# A nanobody against an Rv0078-like regulator from Nocardia terpenica

The target was the transcriptional regulator Rv0078-like C-terminal domain-containing protein from Nocardia terpenica.

Target sequence: MLEMVDEQTMRAIVTRASGAGSPWEAAMTGLNAFLDRCLDPVYQQICFLDGPSALGFVQWWEHGEKHVEGVLTAVLASLREDRSIVTADVDVLGTALYGALTAAALTIARSEDQQAARDTMGRTLIELLEGLRPAVPTRRRR

Starting nanobody, numbered sequentially along the chain: QVQLVESGGGLVQAEGSLRLSCLVSGDGFEFMLLGWYRQAPGKQREFVARILMDILPFYADSVRGRFTISKDNSKKTLYLQMGSLQPEDTAVYYCRLYSARGYWGQGTQVTVSS

Predicted starting complex, target first:
């Protein structure tokens, strides 16, 4: 059940993001699709409330990571390539963002007002990504 | 633990075609971001192509239109179909899994003669 829910979630997110007109729009669409999915009671219960105790922390973390890491890294690589962000290592940044998204999902699932938590988490995660934008005018790629 | 094994390199004449394969061991192949890099003698390793989930390919400008990346989930194999090859495509081609742990294959030589 956990694997099927994670697979369905990632396919839906990638499908929505693939229609975007730029890497930045793809990132925003993917983030919003993920956060909207975090409001789904079945997804919350299976993946974030029951998952950790059913698998244990390490196996639960790694299970989610293997479904999400590729998508995060692909988005970040595209953002760096079109100079929307500056970062030394997209693979490591992807791991850090996986942690942030996991914290957001757990926080939303445990909140009394989940919509408010989703909106606050969304704004904060966007601020983090905007902090990676170039401080000077974007340089043209090679 | 992931292992990447490339094959299919060789010597080919200019304007020729070649297909590279990369066999991937490891769980979660369908969701891996996989790609190809190449390194010509005396040059830095450079990006060629990558693919997310079998549906979103990305290409370097120098190969767009000539190369096609794909993968077969049932065979756990990544492919690079290279067409219209030129001597400038001569390099060792590496398979890569995009991961913080940094997985690379050992490489396969492609030599394009004029």
């Amino acid at each position: 059940m956990l694997e099927m829910v994670d697979e369905q979630t990632m396919r839906a997110i990638v499908t929505r993001a693939s229609g975007a007109g730029s890497p930045w729009e793809a990132a925003m669409t993917g983030l919003n699709a993920f956060l909207d999915r975090c409001l789904d009671p079945v997804y919350q219960q299976i993946c974030f409330l029951d998952g950790p105790s059913a698998l244990g922390f390490v196996q639960w973390w790694e299970h989610g990571e293997k479904h999400v890491e590729g998508v995060l890294t692909a988005v970040l690589a595209s953002l760096r390539e079109d100079r929307s962000i500056v970062t030394a290592d997209v693979d490591v940044l992807g791991t850090a963002l996986y942690g942030a998204l996991t914290a957001a999902a757990l926080t939303i699932a445990r909140s009394e007002d989940q919509q408010a938590a989703r909106d606050t988490m969304g704004r904060t995660l966007i601020e983090l990504l905007e902090g990676l934008r170039p401080a000077v005018p974007t340089r043209r790629r090679r | 633990q992931v292992q990447l094994v490339e094959s299919g390199g060789g010597l080919v004449q200019a304007e020729g075609s070649l297909r590279l394969s990369c066999l991937v061991s490891g769980d979660g192949f369908e969701f891996m971001l996989l790609g190809w890099y190449r390194q010509a003698p005396g040059k830095q390793r450079e990006f060629v192509a990558r693919i997310l989930m079998d549906i979103l390919p990305f290409y370097a400008d120098s190969v767009r239109g000539r190369f096609t990346i794909s993968k077969d989930n049932s065979k756990k194999t990544l492919y690079l179909q290279m067409g219209s090859l030129q001597p400038e495509d001569t390099a060792v081609y590496y398979c890569r899994l995009y991961s913080a742990r940094g997985y690379w294959g050992q490489g396969t030589q492609v030599t394009v003669s004029s």

Every structure and binding outcome here was computed, and none was measured.

## CDR2 and the neighbouring loops

The first step made the swaps M53Y/D54Y/S99H/A100S. Binder M53 had packed against target R11 and V14, and A100 against target V92, while D54 and S99 only grazed the target. When these swaps entered the starting design, predicted binding weakened sharply. No reliable pose emerged, so the blame could not be placed, and the starting design remained the reference.

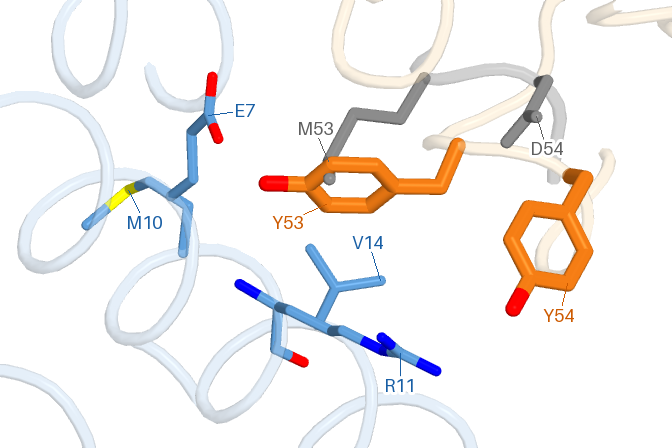
M53Y/D54Y near target E7, M10, R11 and V14, with old side chains gray, new ones orange and target residues blue. In every panel, a dashed line is a polar contact in that particular model; some don't hold up in repeat predictions, and the text doesn't count them.

Next came R50M, at a binder arginine that formed a salt bridge with target E81. With this swap, the complex was expected to be far less stable, and the reference stood. The binder could no longer be placed with confidence. Methionine is long but uncharged, so the lost pairing with E81 was the likely cause.

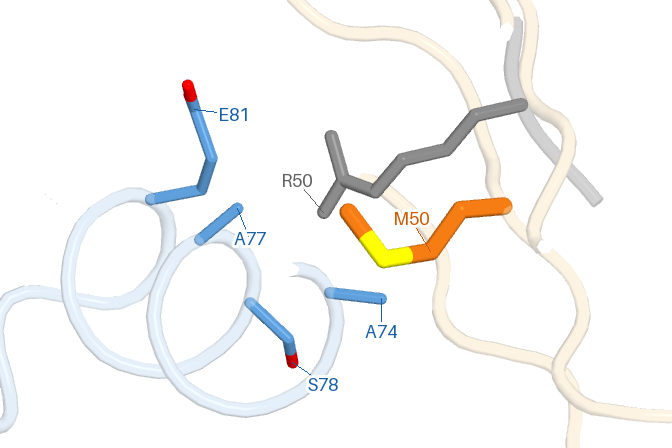
R50M beside target A74, A77, S78 and E81.

The third step was M32Y/L33V/M53L/A100F. Binder M32 had no consistent contact, L33 lay on target G70, T73 and A74, M53 on R11 and V14, and A100 on V92. Introducing the set greatly raised predicted affinity, and it became the reference.

Binder F100 now packed among target E65, E69, L72, G94, T95 and Y98, with a backbone hydrogen bond to E69. V33 sat on target G70 and V71, L53 kept the methionine's partners, and Y32 stayed free. Burying the ring plausibly helped outweigh the lost salt bridges from binder D27 and E30 to target K66 and R11, though this step could not apportion credit.

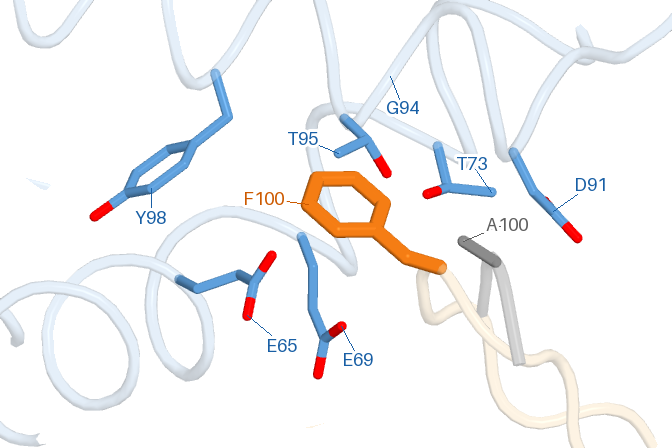
A100F among target E65, E69, T73, D91, G94, T95 and Y98.

F58D changed a binder phenylalanine that only brushed target S78. The swap was classed as affinity-enhancing in the prediction and was carried forward. D58 hardly touched S78 either. Binder L56 gained packing on target V14 and binder Y98 on A77, while R50 lost contacts with target A74 and S78. Any benefit was presumably indirect.

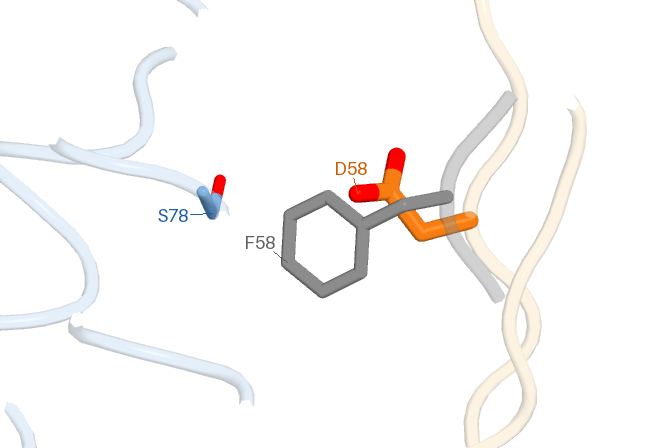
F58D near target S78.

L53W/D54W/I55E/Y98W followed. Binder L53 had rested on target R11, D54 had formed a salt bridge with it, I55 had touched V14, and binder Y98 had covered G70, T73, A74 and A77. Predicted affinity was severely compromised, so the swaps were dropped. There was no trustworthy pose to inspect. Crowding by the tryptophans and a charge beside nonpolar V14 were both possible causes.

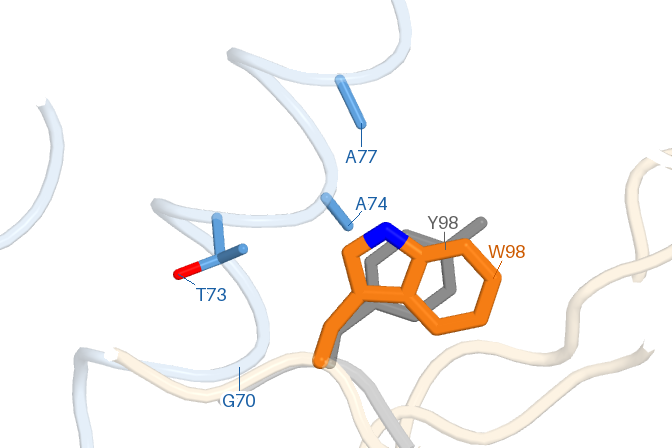
Y98W beside target G70, T73, A74 and A77.

## CDR1 beside target K66

G28N added a side chain where the binder had no lasting contact. The computed verdict was that binding stayed about the same, and the reference kept its glycine. N28 reached target K66, and binder L53 picked up V71, but these added contacts apparently counted for little.

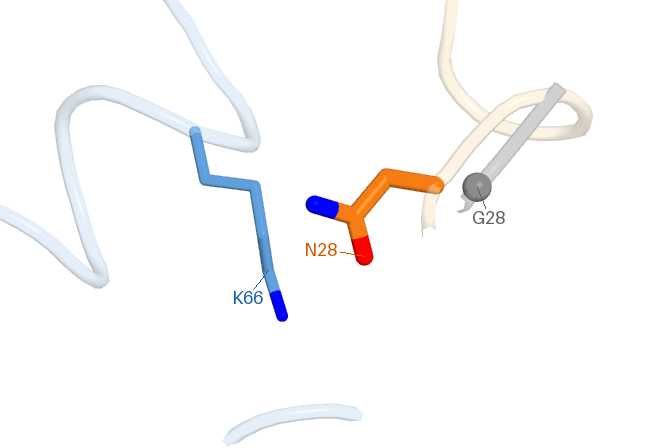
G28N near target K66.

In F31R/P57K, the outgoing binder F31 had just skimmed target E7 and K66, and P57 had no steady partner. When the pair entered the reference, predicted binding improved, and both swaps were kept.

R31 packed on target K66 and hydrogen-bonded to its backbone, despite the like charges, while K57 stayed off the target. Binder L53 gained target M10, V71 and a backbone hydrogen bond to R11, although D54 lost its salt bridge to R11 and binder Y98 left A77. The new hydrogen bonds may have paid for the repulsion, but neither swap was tested alone.

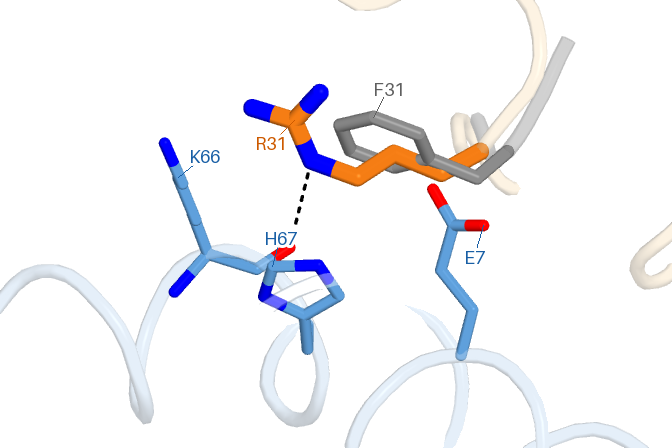
F31R beside target E7, K66 and H67.

## CDR3 between target E69 and T95

R31S/F100Y altered both the binder arginine on target K66 and the ring lodged between target E69 and T95. With these swaps, the modelled complex was much less stable, and the reference was retained. S31 made only glancing contacts, Y100 packed on target T95 alone, and binder S99 came off E69. Serine was probably too short to replace arginine, and the ring appeared to have been unseated.

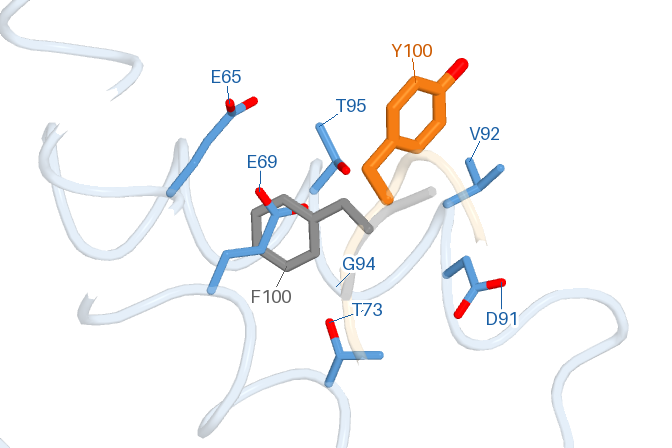
F100Y among target E65, E69, T73, D91, V92, G94 and T95.

R101K exchanged a binder residue that scarcely reached target D91. Introducing it kept predicted affinity roughly level, so R101 stayed. The lysine was just as loosely engaged, as might be expected of a charge-preserving swap at the rim.

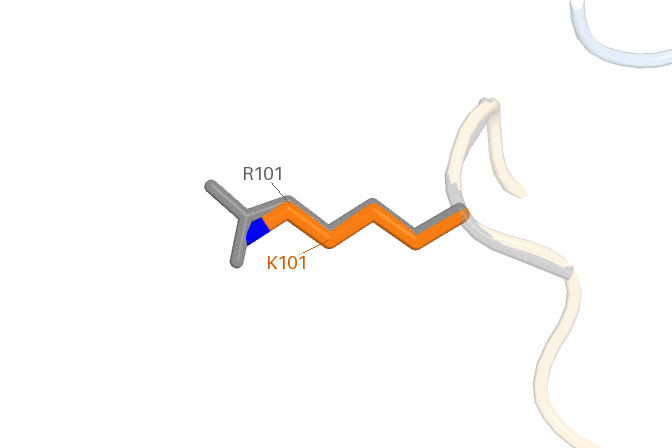
Close-up of R101K, with no target residue near enough to draw.

The next step took F100Y alone, at the ring contacting target E65, E69, L72, G94, T95 and Y98. The prediction classed it as affinity-reducing, and it was not adopted. Y100 added a hydrogen bond to the backbone of target G94 but lost target L72 and Y98, suggesting that the hydroxyl cost it nonpolar packing. The drop was milder than with R31S/F100Y, which implied that R31 mattered too, at least alongside tyrosine.

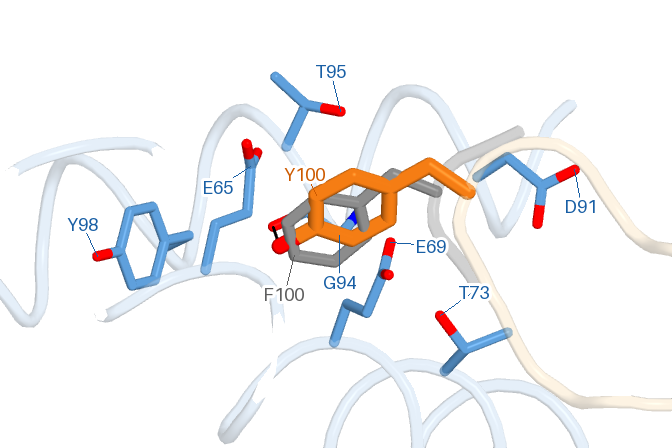
F100Y among target E65, E69, T73, D91, G94, T95 and Y98.

V33P/F100W changed that same ring and the binder valine on target G70 and V71. Computed affinity was compromised, leaving the reference in place. P33 added target A74, and binder Y32 hydrogen-bonded to E69. However, W100 missed target L72 and Y98, and binder R96 lost its salt bridge to D91. The larger ring may have shifted CDR3, though the proline could also have contributed.

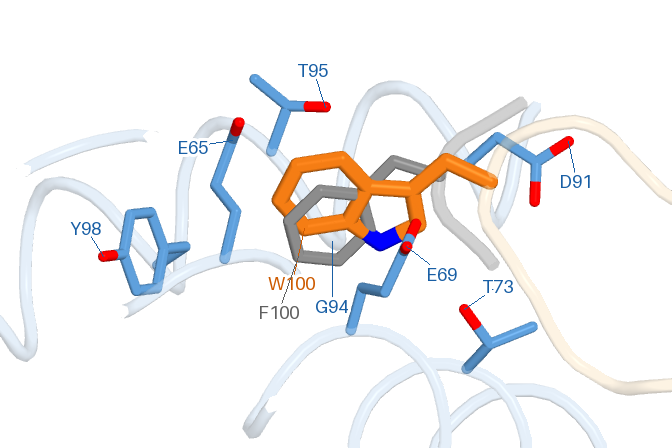
F100W among target E65, E69, T73, D91, G94, T95 and Y98.

I55Y/L56I/Y98Q/R101H spanned CDR2 and CDR3. Binder I55 had packed on target R11 and V14, L56 on S18, and binder Y98 on G70, T73 and A74, with R101 loosely near D91. The prediction was that binding weakened greatly, and the set was discarded.

Y55 merely brushed target T15, Q98 held only G70, and binder L53 lost M10 and its hydrogen bond to R11. I56 and H101 behaved like their predecessors. Thinner packing on both patches probably explained the loss.

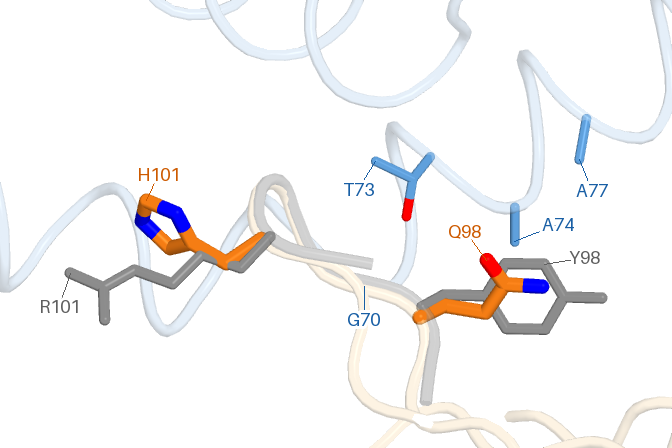
Y98Q/R101H, with target G70, T73, A74 and A77.

F100W/G102K paired a change at the binder's buried ring with one at a glycine that grazed target D91. When these were introduced, modelled binding weakened, and neither was kept. This time W100 retained target L72 and Y98 and hydrogen-bonded to E65. K102 formed a salt bridge with target D91, but binder R96 lost its own. Both tryptophan variants thus broke that pairing, hinting at a shared cost that the lysine did not repay.

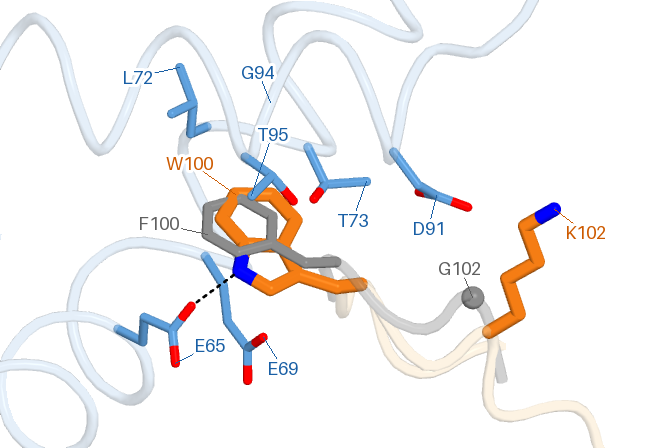
F100W/G102K among target E65, E69, L72, T73, D91, G94 and T95.

## The helix face around target G70

Y98K replaced the binder tyrosine lying over target G70, T73 and A74. With lysine there, the complex was predicted to be far less stable, so the tyrosine stayed. No convincing pose was found. These small, uncharged target residues probably suited a flat ring much better than a flexible, charged chain.

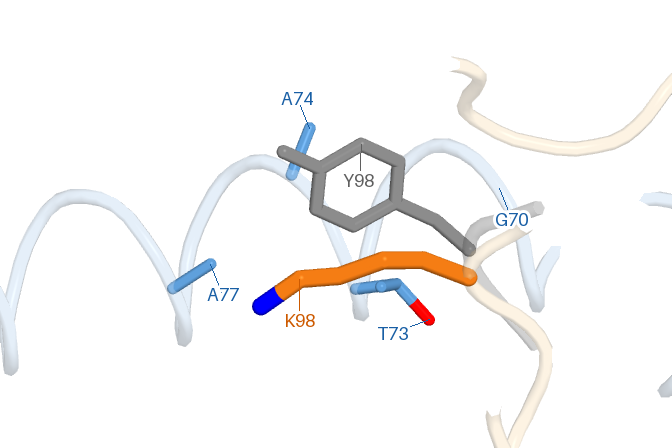
Y98K beside target G70, T73, A74 and A77.

V33L restored the binder's original leucine where valine had packed on target G70 and V71. Introducing it lowered predicted affinity sharply, and V33 was retained. L33 touched the same residues, and only the contact between binder L53 and target V71 disappeared. The longer side chain may have crowded its neighbours, but the contacts did little to explain so large a drop.

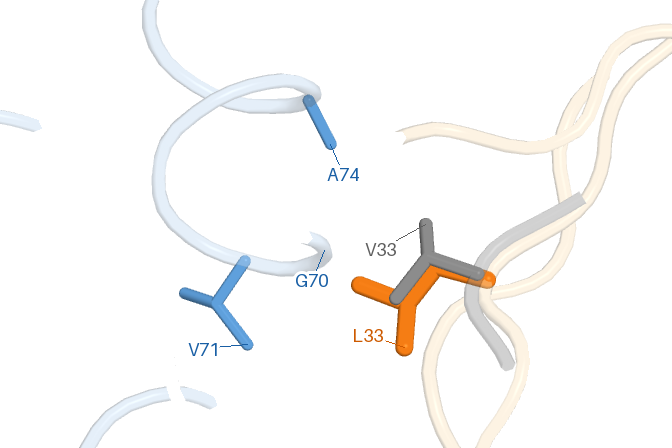
V33L beside target G70, V71 and A74.

Y98N returned to the binder ring covering target G70, T73 and A74. It was classed as strongly affinity-reducing in the prediction and was set aside. N98 still touched target G70 and A74 and even hydrogen-bonded to T73. A small amide presumably could not replace the ring's broad surface, in keeping with the lysine and glutamine variants.

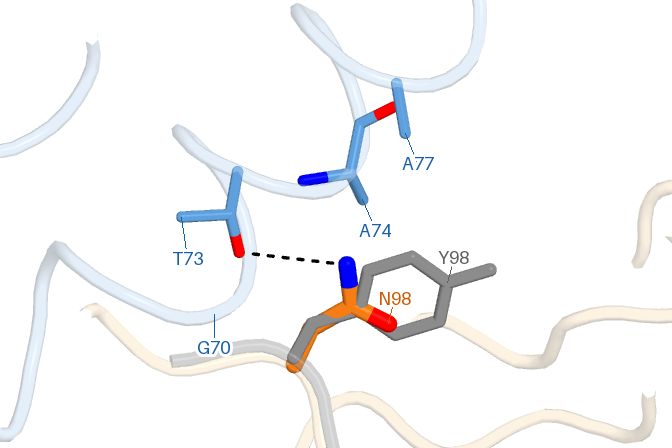
Y98N beside target G70, T73, A74 and A77.

## What the target wants from a binder

The best design carried F31R/M32Y/L33V/M53L/P57K/F58D/A100F. It had a confidently modelled interface and was predicted to bind far better than the start.

Final sequence: QVQLVESGGGLVQAEGSLRLSCLVSGDGFERYVLGWYRQAPGKQREFVARILLDILKDYADSVRGRFTISKDNSKKTLYLQMGSLQPEDTAVYYCRLYSFRGYWGQGTQVTVSS

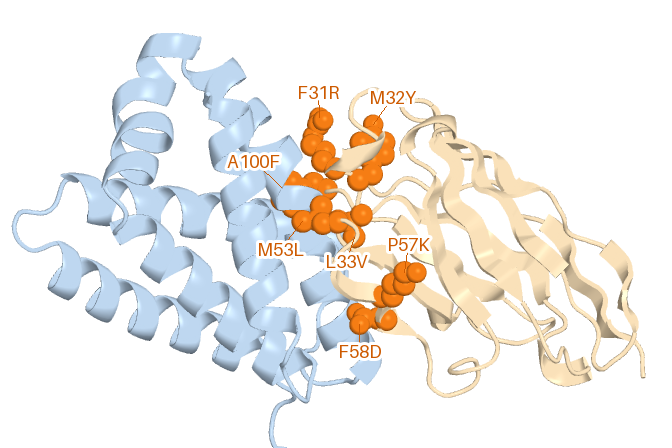
The final complex, with the target pale blue, the binder pale orange and side chains that differ from the start as orange spheres.

The predictions favored aromatic rings of the right size in CDR3. At binder position 100, phenylalanine fitted between target E69 and T95 and reached L72. At binder position 98, tyrosine covered target G70, T73 and A74. Beside it, position 33 favored compact valine against target G70 and V71. Aliphatic binder L52, L53, I55 and L56 lined the target helix from M10 to S18, though none was tested singly.

Arginines held the edges: binder R50 with target E81, R96 with D91, and R31 with the backbone of K66. Binder Y37 and F47 also met target E81 from the framework. Position 58 favored aspartate over phenylalanine, while 28 and 101 tolerated the modest single swaps tried.

The predictions argued against removing the charge at binder position 50, placing leucine at 33, or trading the tyrosine at 98 for lysine or an amide. Enlarging the ring at 100 also fared poorly, as did every combination with an aromatic residue at 53 or 55. Above all, they favored preserving close packing and the salt bridges to target E81 and D91, since extra hydrogen bonds repeatedly failed to make up for a poorer fit.